A helical minibinder against an AraC family transcriptional regulator from Eubacteriales

The starting design is a 65-residue, two-helix binder lying against a largely helical surface of an AraC family transcriptional regulator from Eubacteriales, possibly just one domain of that protein.

Target: MKVVYHPEKAYSEMYVKFLFSSIIKEIYEAMDLPDEKRLSREIDRLYRAKRLQDVWKLTEKAMEELEEYLAEEEKGTRSEVTQVKNYIYQNYQEELSVDILAEKVYLSPGYLSYIFKQETGMNLNRFIKAFRMDKAKELLENSQKKISQIAKEVGFSNNSYFCRSFREYFGVTPESCRKGTAEYEKMDTEI

Starting binder: MKRKERRELFQLIKKLMEKVAKILEELFDDDDDDDDDEEEILEKIEKLIEKIKEALQELKELKKQ

Here is the predicted structure of the unmutated complex.
Amino acid sequence: MKVVYHPEKAYSEMYVKFLFSSIIKEIYEAMDLPDEKRLSREIDRLYRAKRLQDVWKLTEKAMEELEEYLAEEEKGTRSEVTQVKNYIYQNYQEELSVDILAEKVYLSPGYLSYIFKQETGMNLNRFIKAFRMDKAKELLENSQKKISQIAKEVGFSNNSYFCRSFREYFGVTPESCRKGTAEYEKMDTEI
Amino acid sequence: MKRKERRELFQLIKKLMEKVAKILEELFDDDDDDDDDEEEILEKIEKLIEKIKEALQELKELKKQ
């Protein structure tokens, strides 16, 4: 856009610059820029501009910065979900809650729950429980550990609740899951 | 912060900014001799800018959640 200011419209020029300065200010506030000196420099450049085209270019630049800021913040949100998943994979044995996980990634619990479901399609508490159940089955099939020890190792403090949750998740008790595996292996070797 | 709502707000702001750009081209087009349109065109720009500022403020408030 090539635009030339007319000298007889000088007060309209100042008014247009005022309008665009207010937009640039709002854009910078939306980006959480801590550097007030940068905002002051951009406003100074705006009022020093000799062509409306230059005022527009400064405003477009601010909009592009906002777009990049929003895109980078989205990447940080996806990164935070990835960090939470990795934390769960490495720490499922410990006490986990939405509050604890949110603290680890510096988010509110409500916001973490929201973005986690948006990115993974699954409620965070359900994700933790599912992972713990899968690990419990793995331990049952690949070790001789007591059921009570496995429950504790996958993060359950109550053995009865673990057994109920396991049966609800897999359709069989932990004991039946293990006994079935051992009996199957024994039958194969006897043939 | 509702990521989808923020993206939608940003797209609205972009559309409003594009309308402002088009109106500014009309205001300073040397081939157009309609001097009486200047005040009406400036009023349109003011209304669009106010809508842009409102959308930017809403975008800022969504961030605080």
């Amino acid at each position: 856009m090539k635009v030339v200011y007319h000298p007889e419209k000088a007060y309209s020029e100042m008014y247009v610059k005022f309008l665009f300065s207010s937009i640039i200010k709002e854009i910078y506030e939306a980006m959480d820029l801590p550097d007030e000196k940068r905002l002051s420099r951009e406003i100074d450049r705006l009022y020093r501009a000799k062509r409306l085209q230059d005022v527009w270019k400064l405003t477009e630049k601010a909009m592009e910065e906002l777009e990049e800021y929003l895109a980078e913040e989205e990447k940080g949100t996806r990164s935070e979900v990835t960090q939470v998943k990795n934390y769960i994979y490495q720490n499922y044995q410990e006490e986990l809650s939405v509050d604890i996980l949110a603290e680890k990634v510096y988010l509110s619990p409500g916001y973490l729950s929201y973005i986690f479901k948006q990115e993974t399609g699954m409620n965070l508490n359900r994700f933790i429980k599912a992972f713990r159940m899968d690990k419990a089955k793995e331990l049952l099939e690949n070790s001789q550990k007591k059921i009570s020890q496995i429950a504790k190792e996958v993060g359950f403090s109550n053995n009865s609740y673990f057994c109920r949750s396991f049966r609800e998740y897999f359709g069989v008790t932990p004991e039946s899951c293990r006994k079935g595996t051992a009996e199957y292996e024994k039958m194969d070797t006897e043939i | 912060m509702k990521r989808k709502e923020r993206r939608e707000l940003f797209q609205l702001i972009k559309k409003l900014m594009e309308k402002v750009a088009k109106i500014l081209e009309e205001l300073f087009d040397d081939d157009d001799d309609d001097d009486d349109d200047e005040e009406e065109i400036l009023e349109k720009i003011e209304k669009l800018i106010e809508k842009i500022k409102e959308a930017l403020q809403e975008l800022k408030e969504l961030k605080k959640q």

The binder's first helix sets F10, I13, M17, V20 and L24 along a hydrophobic stretch that includes target F20, L52, W56, M63, L66 and L70. Its second helix covers target L19, I23 and I27, and salt bridges reach target E29, D32, E73 and E74. All structures and binding changes here come from computation, not experiment. Mutated positions always belong to the binder.

The first design, V20→L + A21→G + L24→F + K60→H, outperforms the start in silico and becomes the running best. Binder L20 and F24 both reach target W56 as G21 withdraws from it, and F24 adds target V16. H60 trades a salt bridge with target E29 for a hydrogen bond to its backbone. Fuller hydrophobic packing plausibly helps, though no mutation is isolated.

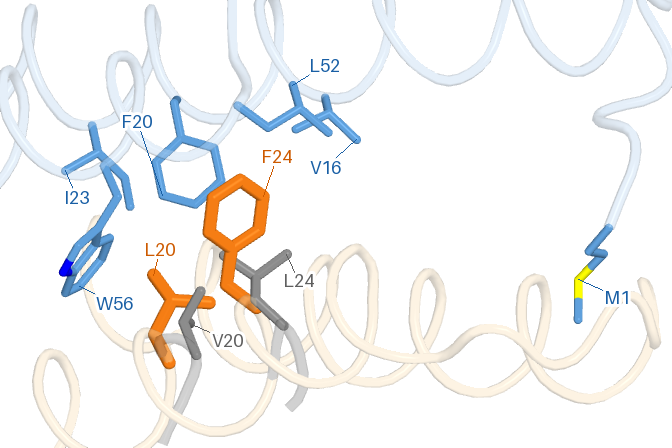
L24→F and V20→L near target V16, F20, L52 and W56, with old side chains gray, new ones orange and target residues blue. Dashes in these pictures mark polar contacts in a single prediction; some don't hold up in repeat predictions, and the text doesn't count them.

K53→L + L59→E + K63→Y brings a large predicted loss. Binder L53 adds target I23, but Y63 gives up the salt bridge to target D32 and the hydrogen bond to target Y69. E59 puts a charge near target A30 and L70, which may also be costly.

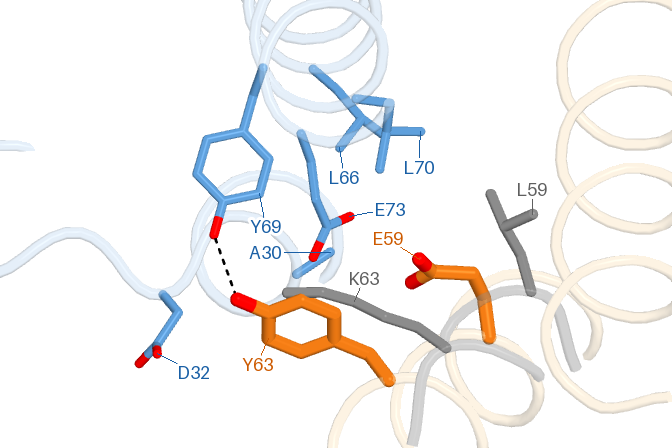
K63→Y and L59→E near target A30, D32, Y69, L70 and E73.

R3→Q + E39→R + I49→S + K53→V ranks higher and is carried forward. Binder V53 adds target I23 to its contacts with S22 and E26, a reasonable fit for a compact hydrophobic side chain. However, Q3 loses a salt bridge to target E119, S49 lets go of target L19, and R39 has no lasting partner, so the contacts only partly explain the gain.

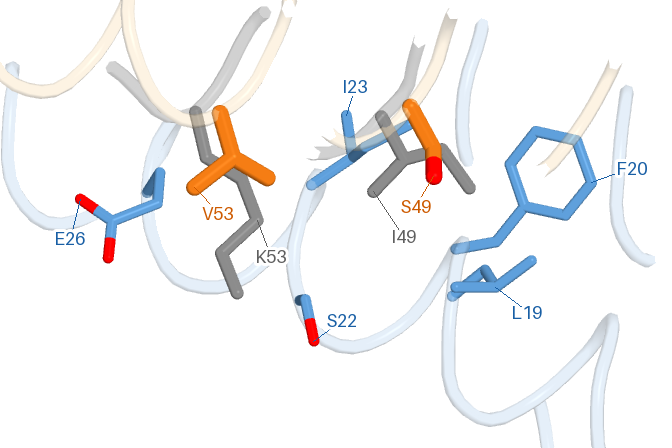
K53→V and I49→S beside target L19, S22, I23 and E26.

With K14→R + I45→S + L56→I + Q57→V, predicted binding is weaker. Binder R14 and I56 keep their predecessors' partners, and position 45 still only grazes target L19. The likelier costs are that V57 cannot hydrogen-bond to target E26 and binder F24 loses target W56.

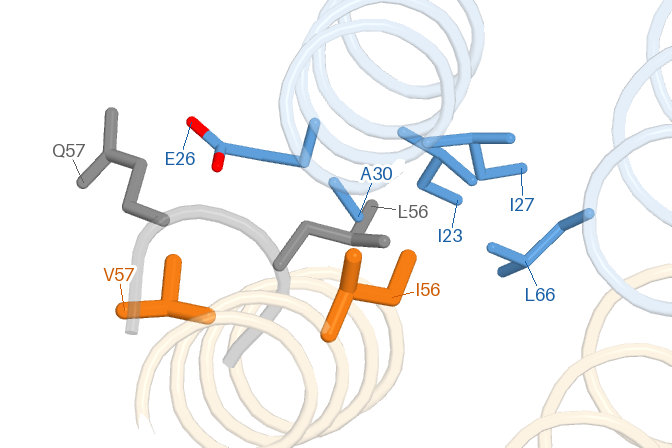
L56→I and Q57→V beside target E26 and I27.

K2→A + K14→P + Q57→A + L59→E ranks far lower. The binder loses hydrogen bonds to target Q118 and E26 and its salt bridge to target E67. Proline may also distort the first helix, consistent with binder F10 coming away from target M63, L66 and E67.

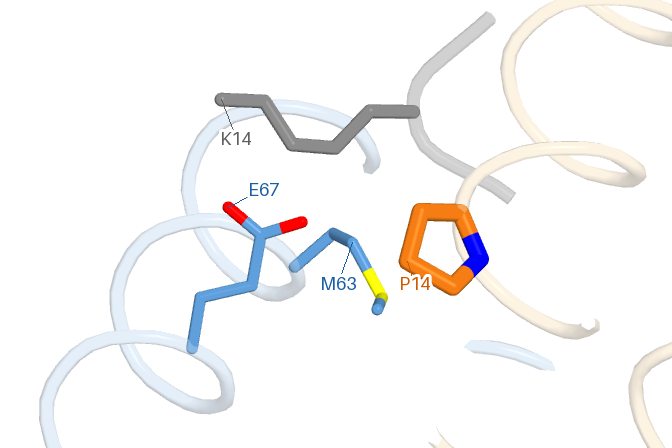
K14→P near target M63 and E67.

K14→L + F28→Y + I45→L + L59→E underperforms in silico. The binder adopts a different pose, with L45 against target W56, while L14, Y28 and E59 find no consistent partners. Every design so far with E59 has lost ground, suggesting that acid suits this nonpolar margin poorly, although other mutations always accompany it.

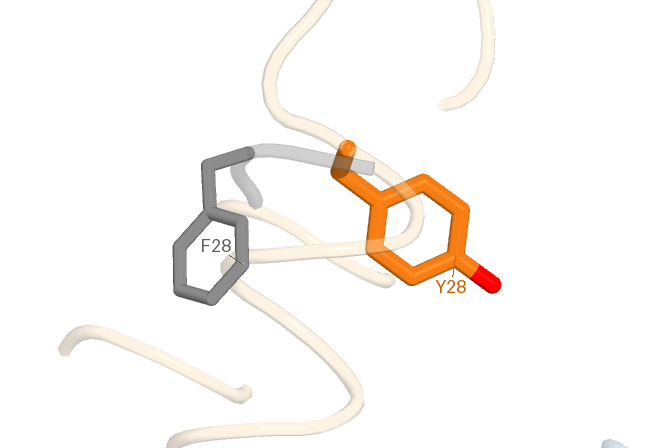
F28→Y with the old binder overlaid on the new pose and no target residue near enough to draw.

Q3→R + F28→L + L56→M ranks about level, so the running best stands. Binder R3 hydrogen-bonds to target T77 and Y114, L28 adds target L52, and M56 adds target L66. These additions may be offset by binder H60 losing target E29 and A30.

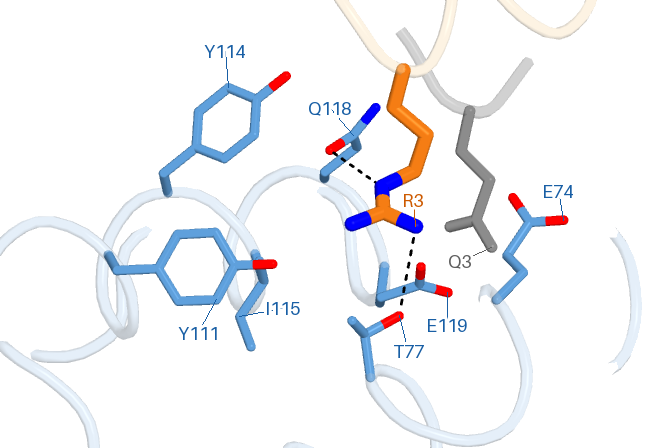
Q3→R near target E74, T77 and Y114.

M17→R + D32→S + L42→K + K63→R gives a predicted loss. Binder R17 forms salt bridges with target E64 and E67, R63 adds one with target E73, and S32 and K42 contribute little contact. Meanwhile binder F10 and I13 both lose target M63, so the new charge pairs seem not to repay the disturbed hydrophobic packing.

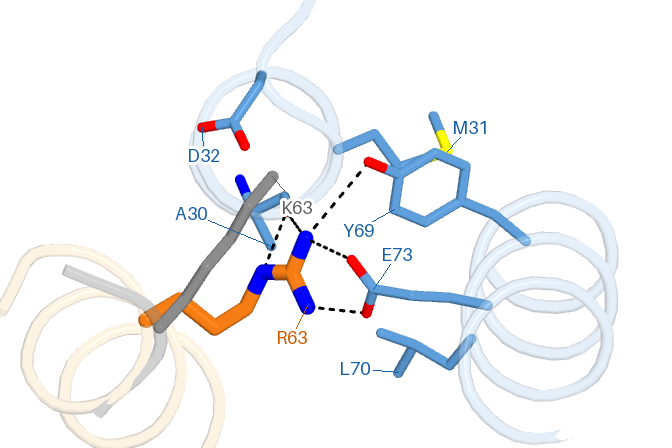
K63→R among target A30, D32, Y69 and E73.

For Q3→F + R6→L + L56→R + Q65→F, predicted binding is much weaker. Binder R56 pairs with target E26 but leaves I27 and approaches the like-charged target K25. F3 gains contacts and F65 makes none, while L6 forfeits the salt bridge to target E73. The pose shifts and binder L20 loses target F20, suggesting that the damage spreads along the interface.

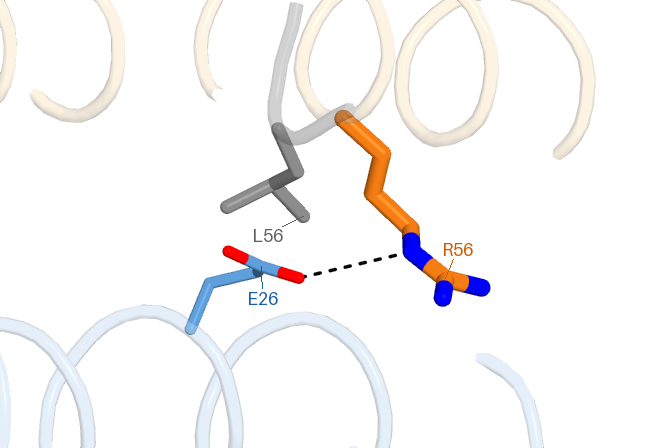
L56→R beside target E26, with the old binder overlaid on the new pose.

M1→L + K14→F + L20→F underperforms by a wide margin in silico. The binder's salt bridge to target E67 disappears, as does a backbone hydrogen bond to target Q118. The new ring at position 20 adds target I23, but may be too bulky beside target F20 and W56.

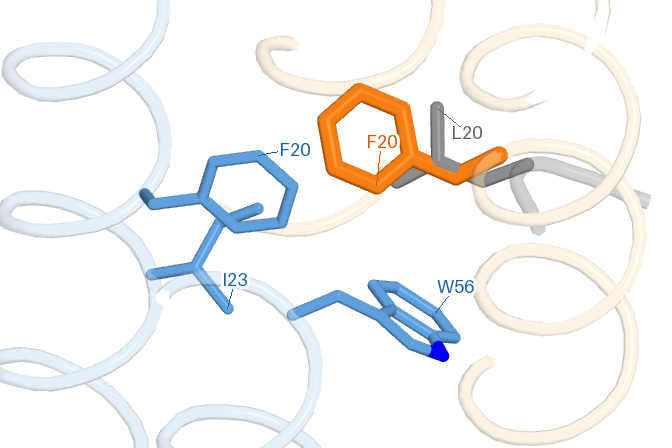
L20→F among target F20, I23 and W56.

I13→T + F28→V + K63→R + Q65→K leaves predicted binding essentially unchanged and is not kept. Binder T13 and V28 retain target M63 and Q53 respectively, and K65 stays free. R63 holds target D32 and Y69 while adding E73 and the A30 backbone. Arginine therefore looks acceptable here, pointing to the other mutations in the earlier loss that included it.

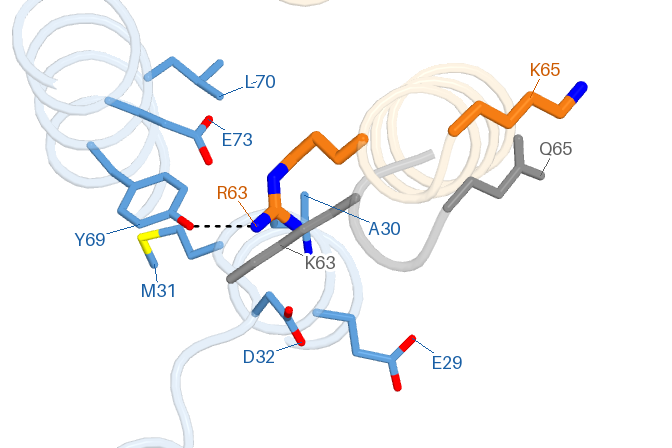
K63→R and Q65→K near target A30, D32, Y69 and E73.

A large predicted loss follows F10→V + L20→Y + L27→I. Binder V10 is too short to fill the site F10 occupied among target M63, L66, E67 and L70, and I27 loses what little contact leucine had. Y20 reaches target I23 as phenylalanine did, and both designs with a ring here fare badly, which hints at a size limit.

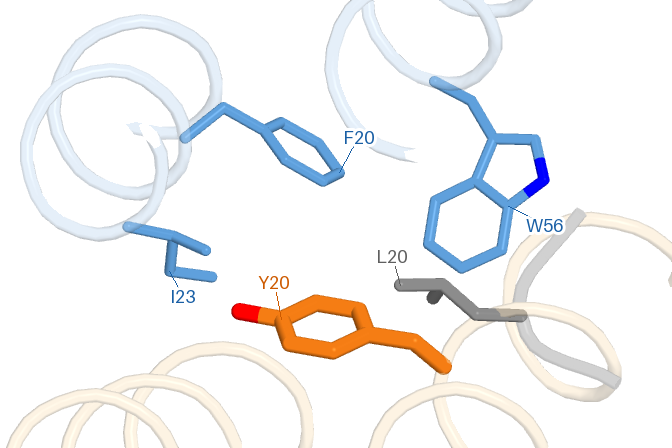
L20→Y among target F20, I23 and W56.

R7→H + E38→A + S49→P ranks about the same as the running best, which stays. Binder H7 drops both a salt bridge to target E74 and a likely repulsion from target R78. A38 settles against target S12 and E13, and P49 moves from target I23 to L19. Binder L42 takes over target Y15 from E46, so gains and losses may cancel.

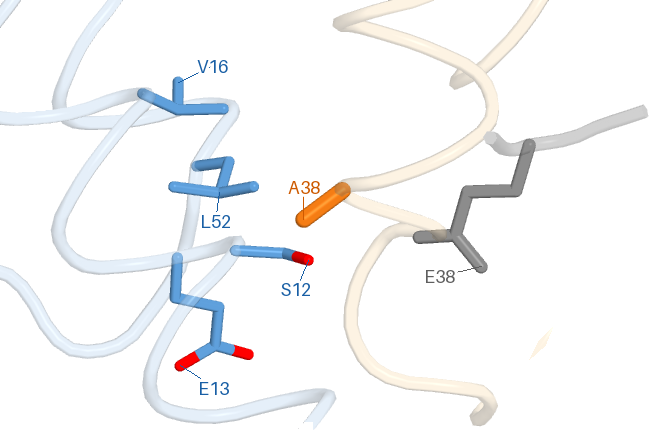
E38→A near target S12 and E13, with the old binder overlaid on the new pose.

M17→F + F28→V + E38→R yields a predicted gain and becomes the running best. Binder F17 keeps target W56 and M63 and extends to T59 and E60, its broad ring apparently suiting this surface. R38 hydrogen-bonds to target S12. V28 still touches target Q53 and has already appeared in a neutral design, so the other two mutations are the likelier contributors.

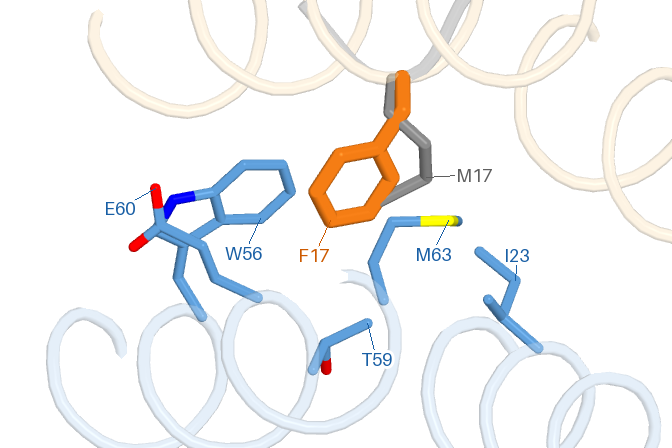
M17→F among target W56, T59, E60 and M63.

L12→R + K22→V + D35→T makes no appreciable predicted difference and is not carried forward. Binder positions 12 and 22 make no sustained target contact before or after. T35 removes a negative charge near target E8, without evident benefit.

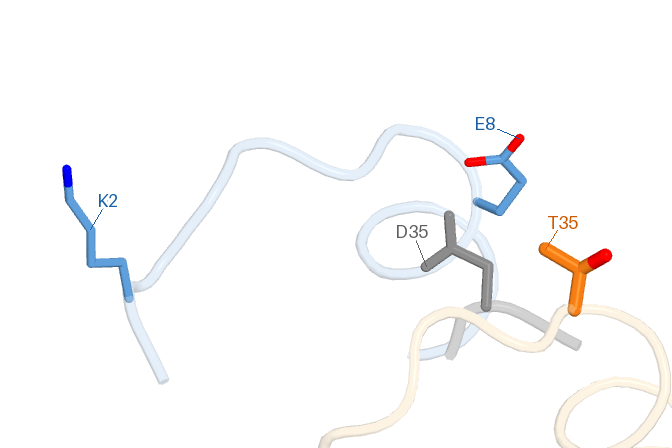
D35→T near target K2 and E8.

The best design overall is the one that introduced M17→F + F28→V + E38→R, on top of the two earlier accepted sets. It ranks far higher than the start, and its interface is modelled with confidence.

Final binder: MKQKERRELFQLIKKLFEKLGKIFEELVDDDDDDDDDRREILEKIEKLSEKIVEALQELHELKKQ

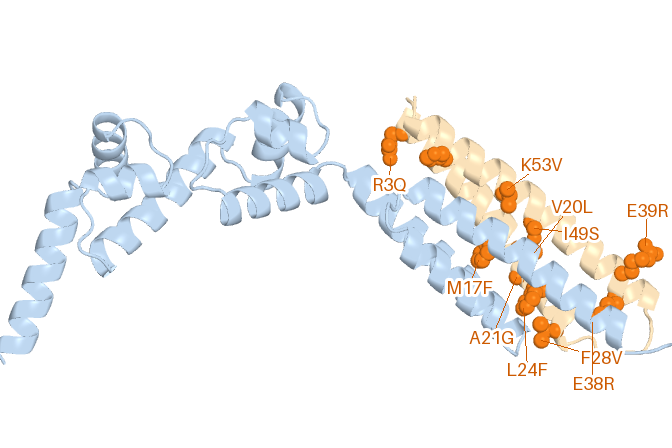
The whole final complex, with the target pale blue, the binder pale orange and side chains that differ from the start as orange spheres.

The predictions favor a continuous hydrophobic face on the first helix: phenylalanine at binder positions 10, 17 and 24, spanning target L70, M63, W56 and V16, with leucine at 20 against target F20. On the second helix they favor valine at 53 near target I23 and leucine or methionine at 56 against target I27. Around this core, the preferred binder residues are K14 for target E67, R6 for E73, Q57 for E26, H60 for the E29 backbone, R38 for S12, and lysine or arginine at 63 for D32 and Y69.

The same predictions argue against shrinking binder F10, rings at 20 or 63, proline at 14, arginine at 17 or 56, and glutamate at 59. Because mutations always came in groups, each preference is an inference, but added salt bridges repeatedly fail to rescue designs that disturb the hydrophobic core.